# Minibinder interface with a DUF5667 domain-containing protein

The target was a DUF5667 domain-containing protein from Omnitrophica WOR_2 bacterium SM23_72.

Target sequence: MRKIIVTLFLFLFLNSSAWAMDFKIFDMRNKIFGLSKDIKELFVSSQDTLVLTSLFDACLLSMSQLDAYFNMLGVFETIKEGDLSDLAVDFVVNWLDEIKRTIDLNLKGLTNIPQPLEPKTKEHIAKLKFYFVQLDGIADEELAKLSLIRRTVKKKIRR

Starting binder: MIKQRIKSLREHLDYYARVARVFKFFPIDSEEAEELIDDVKDTVEQAKEFLELYEEFFEEDDE

Modelled complex:
């Protein structure tokens, strides 16, 4: 009884984790999209135009990266058994690393924006930093799950 | 269905590469940004090569 319950819970956790991964990434993409629209609206009336352009561009880079990543996962879920599944895991690992590098550079930029700034511009900066921190955490969770499955295919692909 | 997903991925890969190519990290060091942009280009190219391999594998299975 206990072994069966643990097995079912682990199975549900693994399936839930995969579903949660797709949901979490999609949620972050939509939050960043919403913020990009708020930035565009503020641009019309703000004096912080250079900063707001940089915020919008950071949103756009992350959105394009996440959209490509999500579509890549959509293709990978159709892969049948074989060596292609191993290559797909390696691509996911490398892509998550790239997402984290993009976040690190953007967080560095957001932290170093010169003052003074209008209150609403500061609010958008804080929101974007918060979203990037959340996205970094999602990437870390997935990388931890994938670490034991990873092969040395990186040498063949020449990342 | 699968073809539609592959086509969509190719379009998003092309768009991601285009956005990354013109992106400028403000006000940070441009050297780190250039390294990332080069790596994005490589990632996009490697993904396209994977898709070519997958398409060949998929066609063999469907015939």

All structures here were computer models, and the binding outcomes were predicted from them, not measured.

## Nonpolar contacts along both helices

Mutating the binder's valine 19 to alanine and tyrosine 54 to leucine gave a variant predicted to bind worse, so the starting design remained the running best. On helix 1, Val19 had touched target Leu60, Leu61 and Ser64, whereas alanine reached only Leu61. On helix 2, Leu54 kept target Ile79 and Leu84 but lost Val75 and, lacking a hydroxyl, the hydrogen bonds to Thr78. Either loss could have mattered.

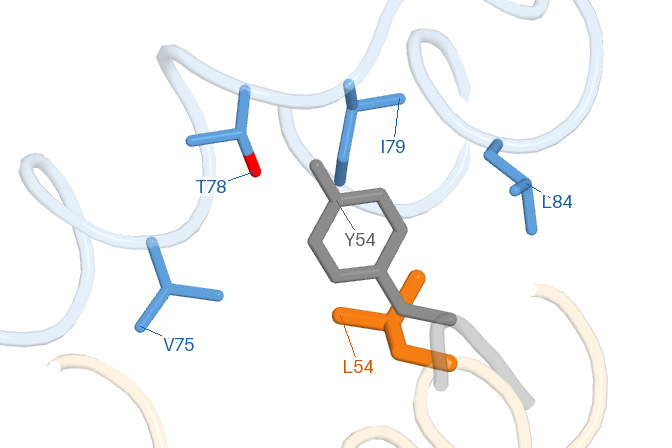
Tyrosine 54 to leucine beside target Val75, Thr78, Ile79 and Leu84, with the old side chain gray, the new one orange and target residues blue. The close-ups each come from a single predicted structure, whose polar contacts are dashed; the discussion ignores those that don't recur across predictions.

With tyrosine 16 to phenylalanine and phenylalanine 23 to tyrosine, the predicted grip on the target was tighter, and this variant became the running best. Phe16 gave up hydrogen bonds to target Gln65 and Glu98 and contact with Ala68, but still lay against Leu61, Ser64, Gln65 and Trp95. In the binder's loop, Tyr23 kept target Asp57 and Leu61, added Ala58 and hydrogen-bonded to Asn106. A hydroxyl may have been more useful at 23 than at 16, though the mutations were not tested separately.

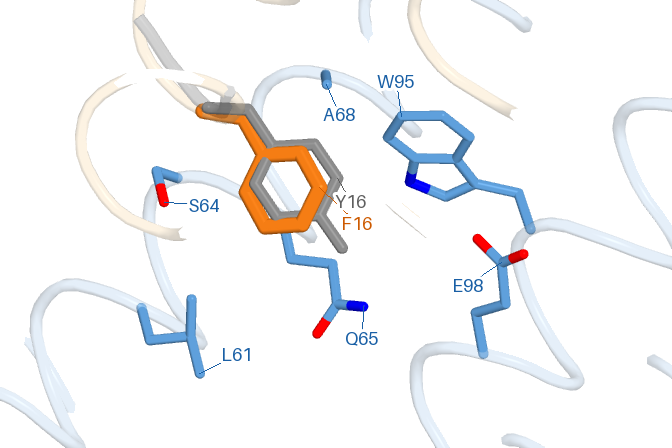
Tyrosine 16 to phenylalanine, with target Leu61, Ser64, Gln65, Ala68, Trp95 and Glu98.

Engineering in valine 44 to threonine and phenylalanine 50 to arginine made the binder a far looser predicted partner, and both were dropped. Val44 had rested on target Trp95, and Phe50 among target Phe76, Ile79, Leu84, Leu87 and Phe91. The variant could not be placed reliably on the target. A charge in that greasy patch was a plausible cause, although threonine also added polarity.

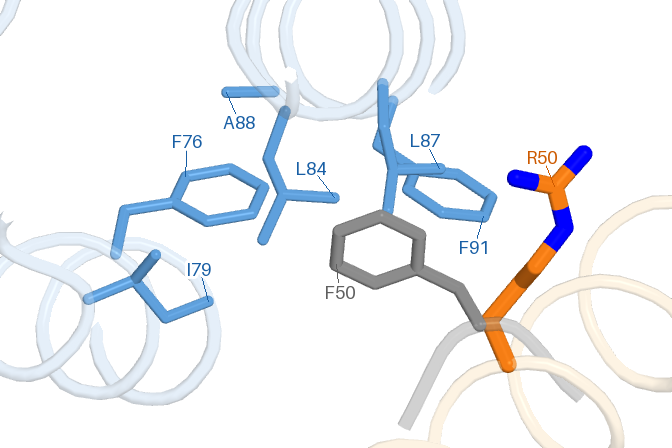
Phenylalanine 50 to arginine, with target Phe76, Ile79, Leu84, Leu87, Ala88 and Phe91.

After phenylalanine 16 to leucine and glutamate 63 to leucine, predicted binding deteriorated versus the running best, which stood. Leu16 retained target Ser64, Gln65 and Trp95 but lost Leu61, suggesting that a ring spanned this site better. Binder position 63 made no lasting contact in either form.

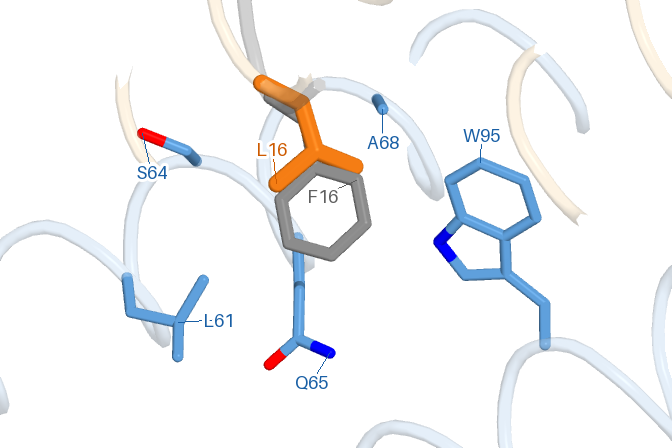
Phenylalanine 16 to leucine, with target Leu61, Ser64, Gln65 and Trp95.

Arginine 5 to lysine with alanine 47 to leucine gave a better binder in the model, and both were carried into the running best. Lys5 preserved the salt bridge to target Glu77 but lost arginine's hydrogen bond to the Gly74 backbone. Ala47 had touched only target Phe91, while leucine also reached Met72 and Phe76. Filling that hydrophobic space was the likelier, though unproven, source of the gain.

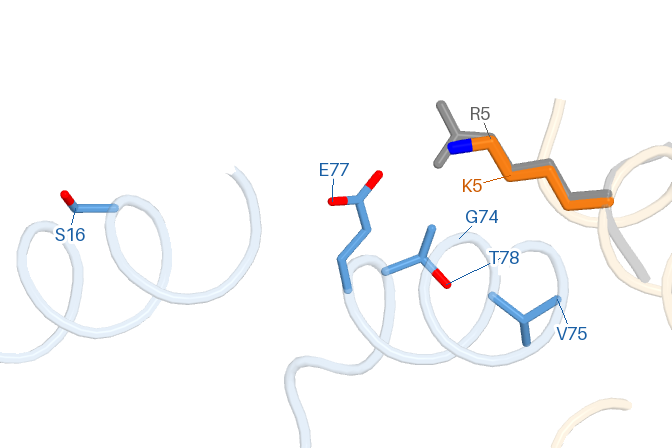
Arginine 5 to lysine, with target Gly74, Val75, Glu77 and Thr78.

## Polar contacts and the helix flanks

The variant with aspartate 39 to serine and threonine 43 to glutamine had a looser predicted grip and was set aside. Ser39 replaced a salt bridge to target Arg101 with hydrogen bonds to Arg101 and Glu98. Gln43, like threonine, contacted target Trp95 and hydrogen-bonded to Glu98 and Asn94, now through the Asn94 backbone. Neutral hydrogen bonds may not have made up for the lost charge pair.

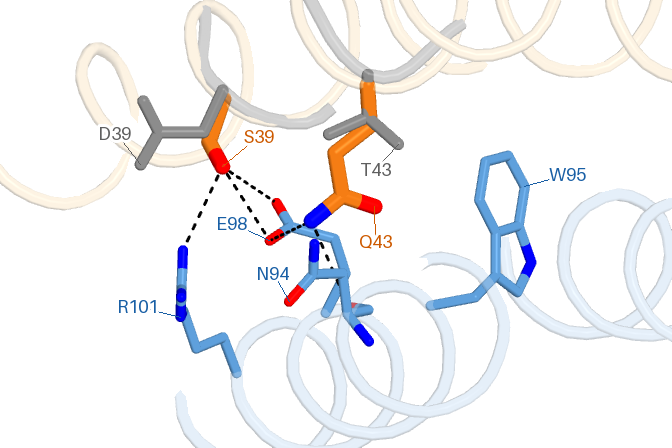
Threonine 43 to glutamine and aspartate 39 to serine, with target Asn94, Trp95, Glu98 and Arg101.

Introducing lysine 5 to tyrosine and alanine 33 to tryptophan produced a much looser partner in the prediction, and neither was kept. Tyr5 traded the salt bridge with target Glu77 for contacts with Asn71, Met72 and Val75. Ala33 had only grazed target Leu105, whereas tryptophan met Leu61, Leu105 and Asn106. The binder shifted, with its Ile2 and Ile6 leaving target Thr78 and Val75, so the bulky rings seemed to gain contacts at the expense of the original fit.

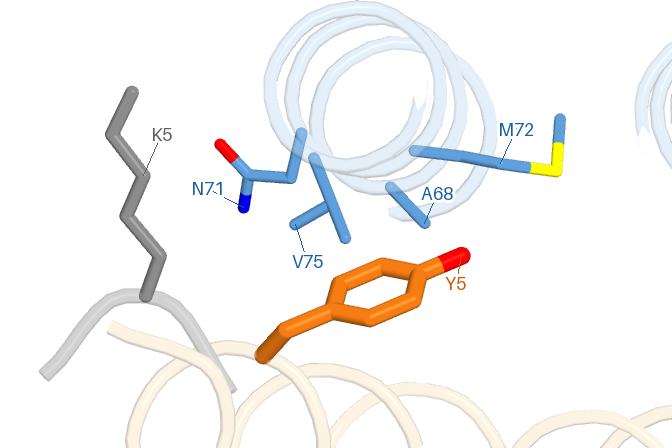
Lysine 5 to tyrosine near target Ala68, Asn71, Met72 and Val75, with the old binder overlaid on the new pose.

With alanine 33 to serine and aspartate 39 to phenylalanine, modeled binding fell far below the running best, which was retained. Ser33 lost the faint touch on target Leu105, and Phe39 lay against target Glu98 instead of pairing with Arg101. The binder's Glu35 picked up a salt bridge to that arginine, apparently without compensating.

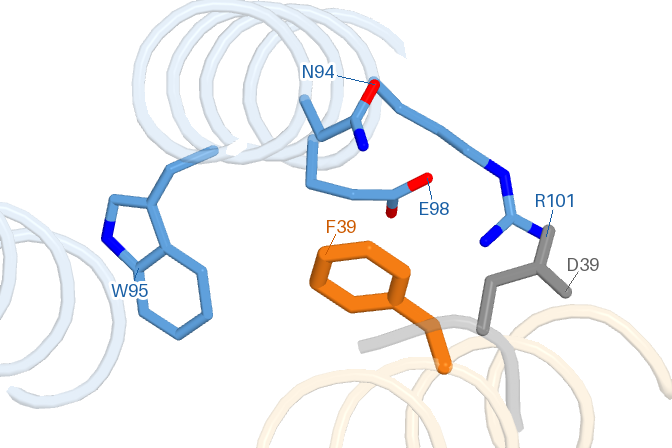
Aspartate 39 to phenylalanine, with target Asn94, Trp95, Glu98 and Arg101.

Leucine 9 to lysine with alanine 33 to threonine was predicted to make a far worse binder and was discarded. Leu9 had nestled against target Asn71, Met72 and Val75, while Ala33 had hardly met the target. No dependable bound arrangement emerged. Burying lysine's charge against methionine and valine was a likely problem, though Thr33 could have contributed.

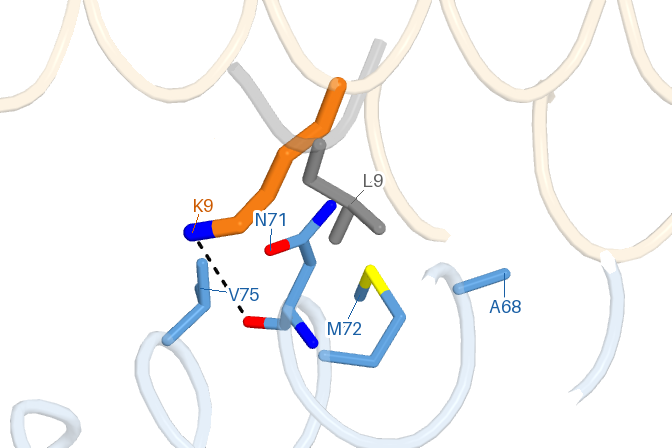
Leucine 9 to lysine, with target Ala68, Asn71, Met72 and Val75.

Returning tyrosine 23 to phenylalanine, along with threonine 43 to glutamine, loosened the predicted grip greatly, and the running best stayed. Phe23 kept only target Leu61, losing Asp57, Ala58 and the hydrogen bond to Asn106. Gln43 touched target Asn94, Trp95 and Glu98, this time without hydrogen bonds. Both positions thus lost polar anchoring, which may have explained the size of the drop.

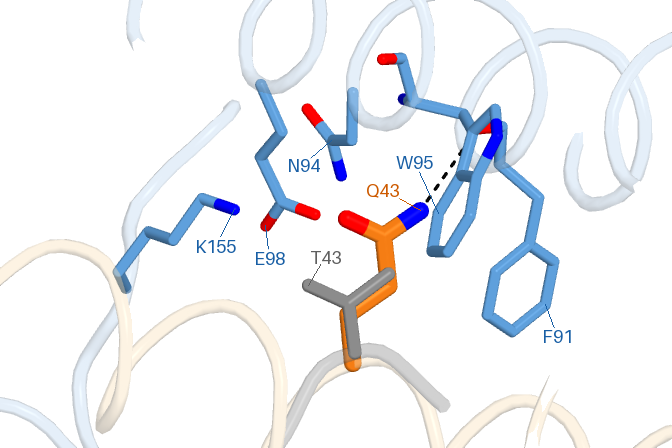
Threonine 43 to glutamine, with target Phe91, Asn94, Trp95 and Glu98.

Given leucine 36 to alanine and aspartate 39 to serine, the binder was expected to be a far looser partner, and neither mutation was adopted. Leu36 had covered target Arg101, Thr102 and Leu105, but alanine reached only Arg101. Ser39 again exchanged the salt bridge for hydrogen bonds to target Glu98 and Arg101. The missing leucine bulk probably compounded the loss of charge.

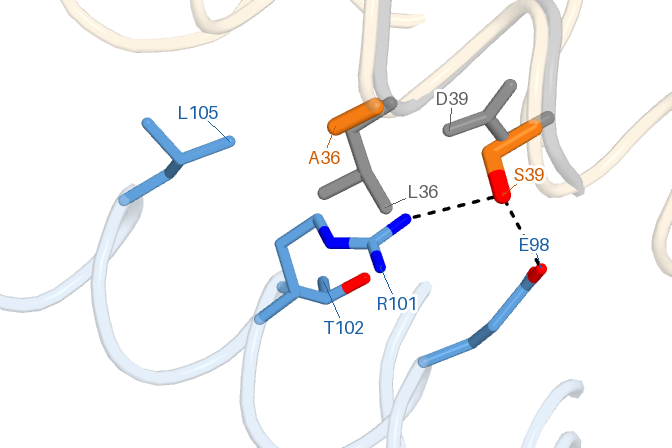
Leucine 36 to alanine and aspartate 39 to serine, with target Glu98, Arg101, Thr102 and Leu105.

Alanine 33 to glutamine with aspartate 39 to glutamate weakened predicted binding versus the running best and was not kept. Gln33 leaned on target Leu105 and Glu39 preserved the Arg101 salt bridge, so the direct contacts did not explain the decline. The binder's Phe25, however, moved from target Thr102, Leu105 and Asn106 to Ser54, Ala58 and Gly109, hinting that a longer side chain had disturbed the loop.

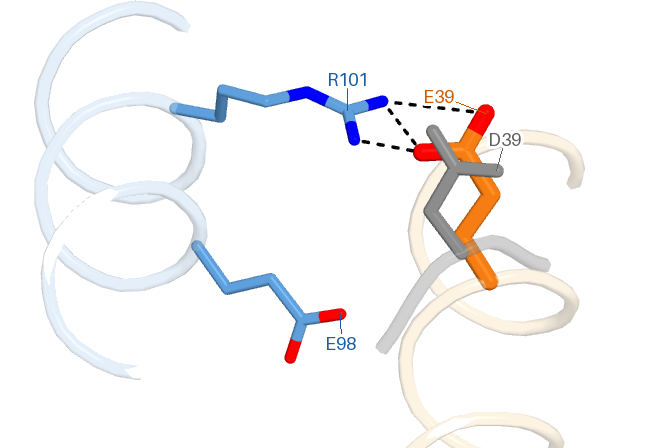
Aspartate 39 to glutamate, with target Glu98 and Arg101.

## Ring-bearing positions in the helices and loop

Histidine 12 to tryptophan with tyrosine 54 to leucine gave a much worse predicted binder and was rejected. His12 had fitted against target Asp67, Ala68 and Asn71, hydrogen-bonding to the last, and Tyr54 had held target Val75, Thr78 and Ile79. The binder changed position, and neither replacement made stable contact. Tryptophan may have been too large for the histidine site, while leucine again could not hydrogen-bond to Thr78.

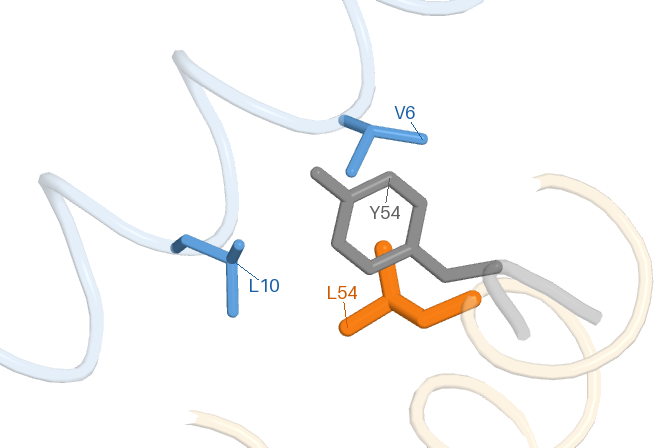
Tyrosine 54 to leucine, with target Val6 and Leu10 and the old binder overlaid on the new pose.

The variant carrying phenylalanine 25 to asparagine and glutamate 32 to arginine had a looser computed grip and was dropped. Asn25 kept target Leu105 but lost Thr102 and Asn106. Glu32 had formed a salt bridge with target Lys108 while sitting near the like-charged Asp104. Arginine removed that mismatch but faced Lys108 with a positive charge. The new repulsion and the lost ring were both plausible costs.

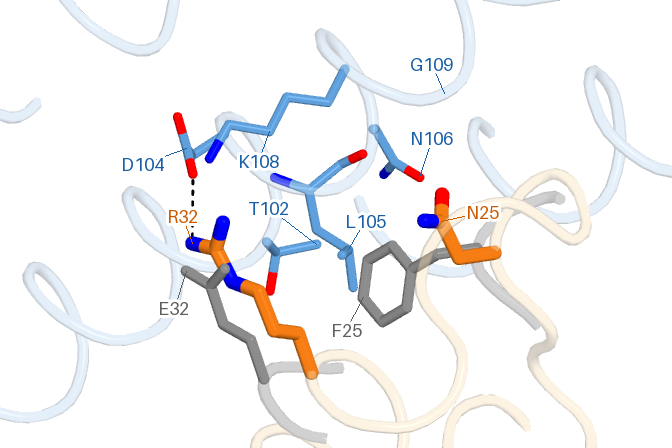
Phenylalanine 25 to asparagine and glutamate 32 to arginine, with target Thr102, Asp104, Leu105, Asn106 and Lys108.

Building in valine 19 to leucine and phenylalanine 50 to tryptophan yielded a far looser modeled partner, leaving the running best unchanged. Leu19 touched target Leu60 and Leu61 as valine had, and Trp50 kept the hydrophobic patch apart from target Ala88. These small differences did not account for the outcome. The extra bulk may have strained the fit, since the binder's Lys5 lost its salt bridge to target Glu77.

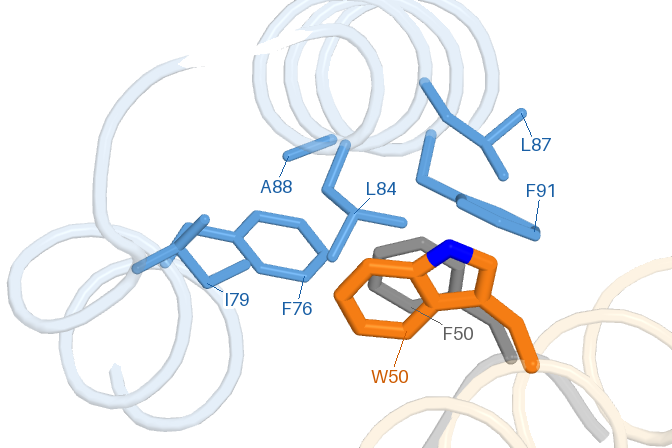
Phenylalanine 50 to tryptophan, with target Phe76, Ile79, Leu84, Leu87, Ala88 and Phe91.

With valine 19 to alanine and phenylalanine 25 to alanine, predicted binding declined versus the running best, and neither was retained. Ala19 still touched target Leu60 and Leu61, but Ala25 lost the ring's contacts with target Thr102, Leu105 and Asn106. As with asparagine at 25, reduced coverage of this surface may have been costly.

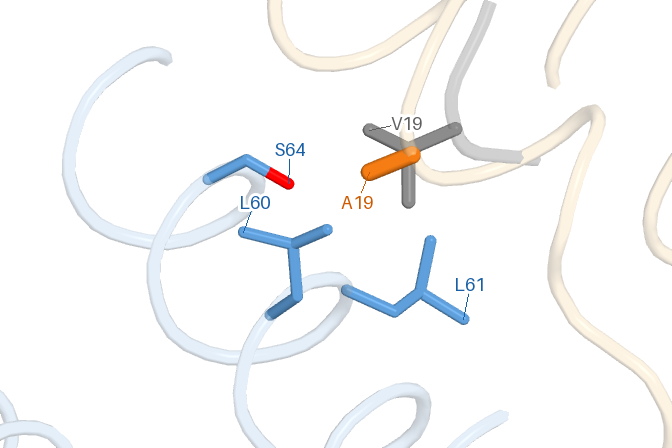
Valine 19 to alanine, with target Leu60, Leu61 and Ser64.

## The interface as a whole

The best design combined arginine 5 to lysine, tyrosine 16 to phenylalanine, phenylalanine 23 to tyrosine and alanine 47 to leucine. It was predicted to bind far better than the start, with a confidently modeled interface.

Final binder: MIKQKIKSLREHLDYFARVARVYKFFPIDSEEAEELIDDVKDTVEQLKEFLELYEEFFEEDDE

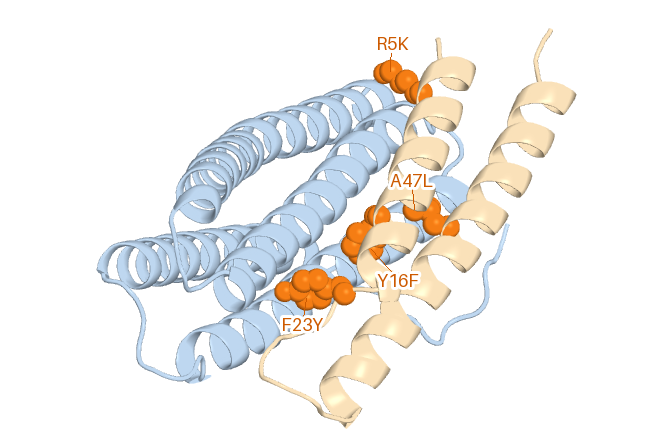
The final complex, with the target pale blue, the binder pale orange and side chains that differ from the start as orange spheres.

Because mutations came in pairs, single-position preferences remained inferences. The predictions favored well-fitted nonpolar side chains: binder Leu9, Leu47 and Phe50 on the target surface around Met72, Phe76 and Phe91, Phe16 and Val19 by target Leu61, and Phe25 and Leu36 over target Leu105.

Around these, they favored hydrogen bonds from binder His12 to target Asn71, Tyr23 to Asn106, Thr43 to Asn94 and Glu98, and Tyr54 to Thr78. Complementary charges paired binder Lys5 with target Glu77, Glu32 with Lys108, and Asp39 with Arg101.

The models argued against charges at binder positions 9 and 50, tryptophan at 12 or 50, smaller side chains at 19, 25 or 36, and replacing Ala33 or Asp39. Added bulk appeared useful only where it filled available space without disturbing the rest of the fit.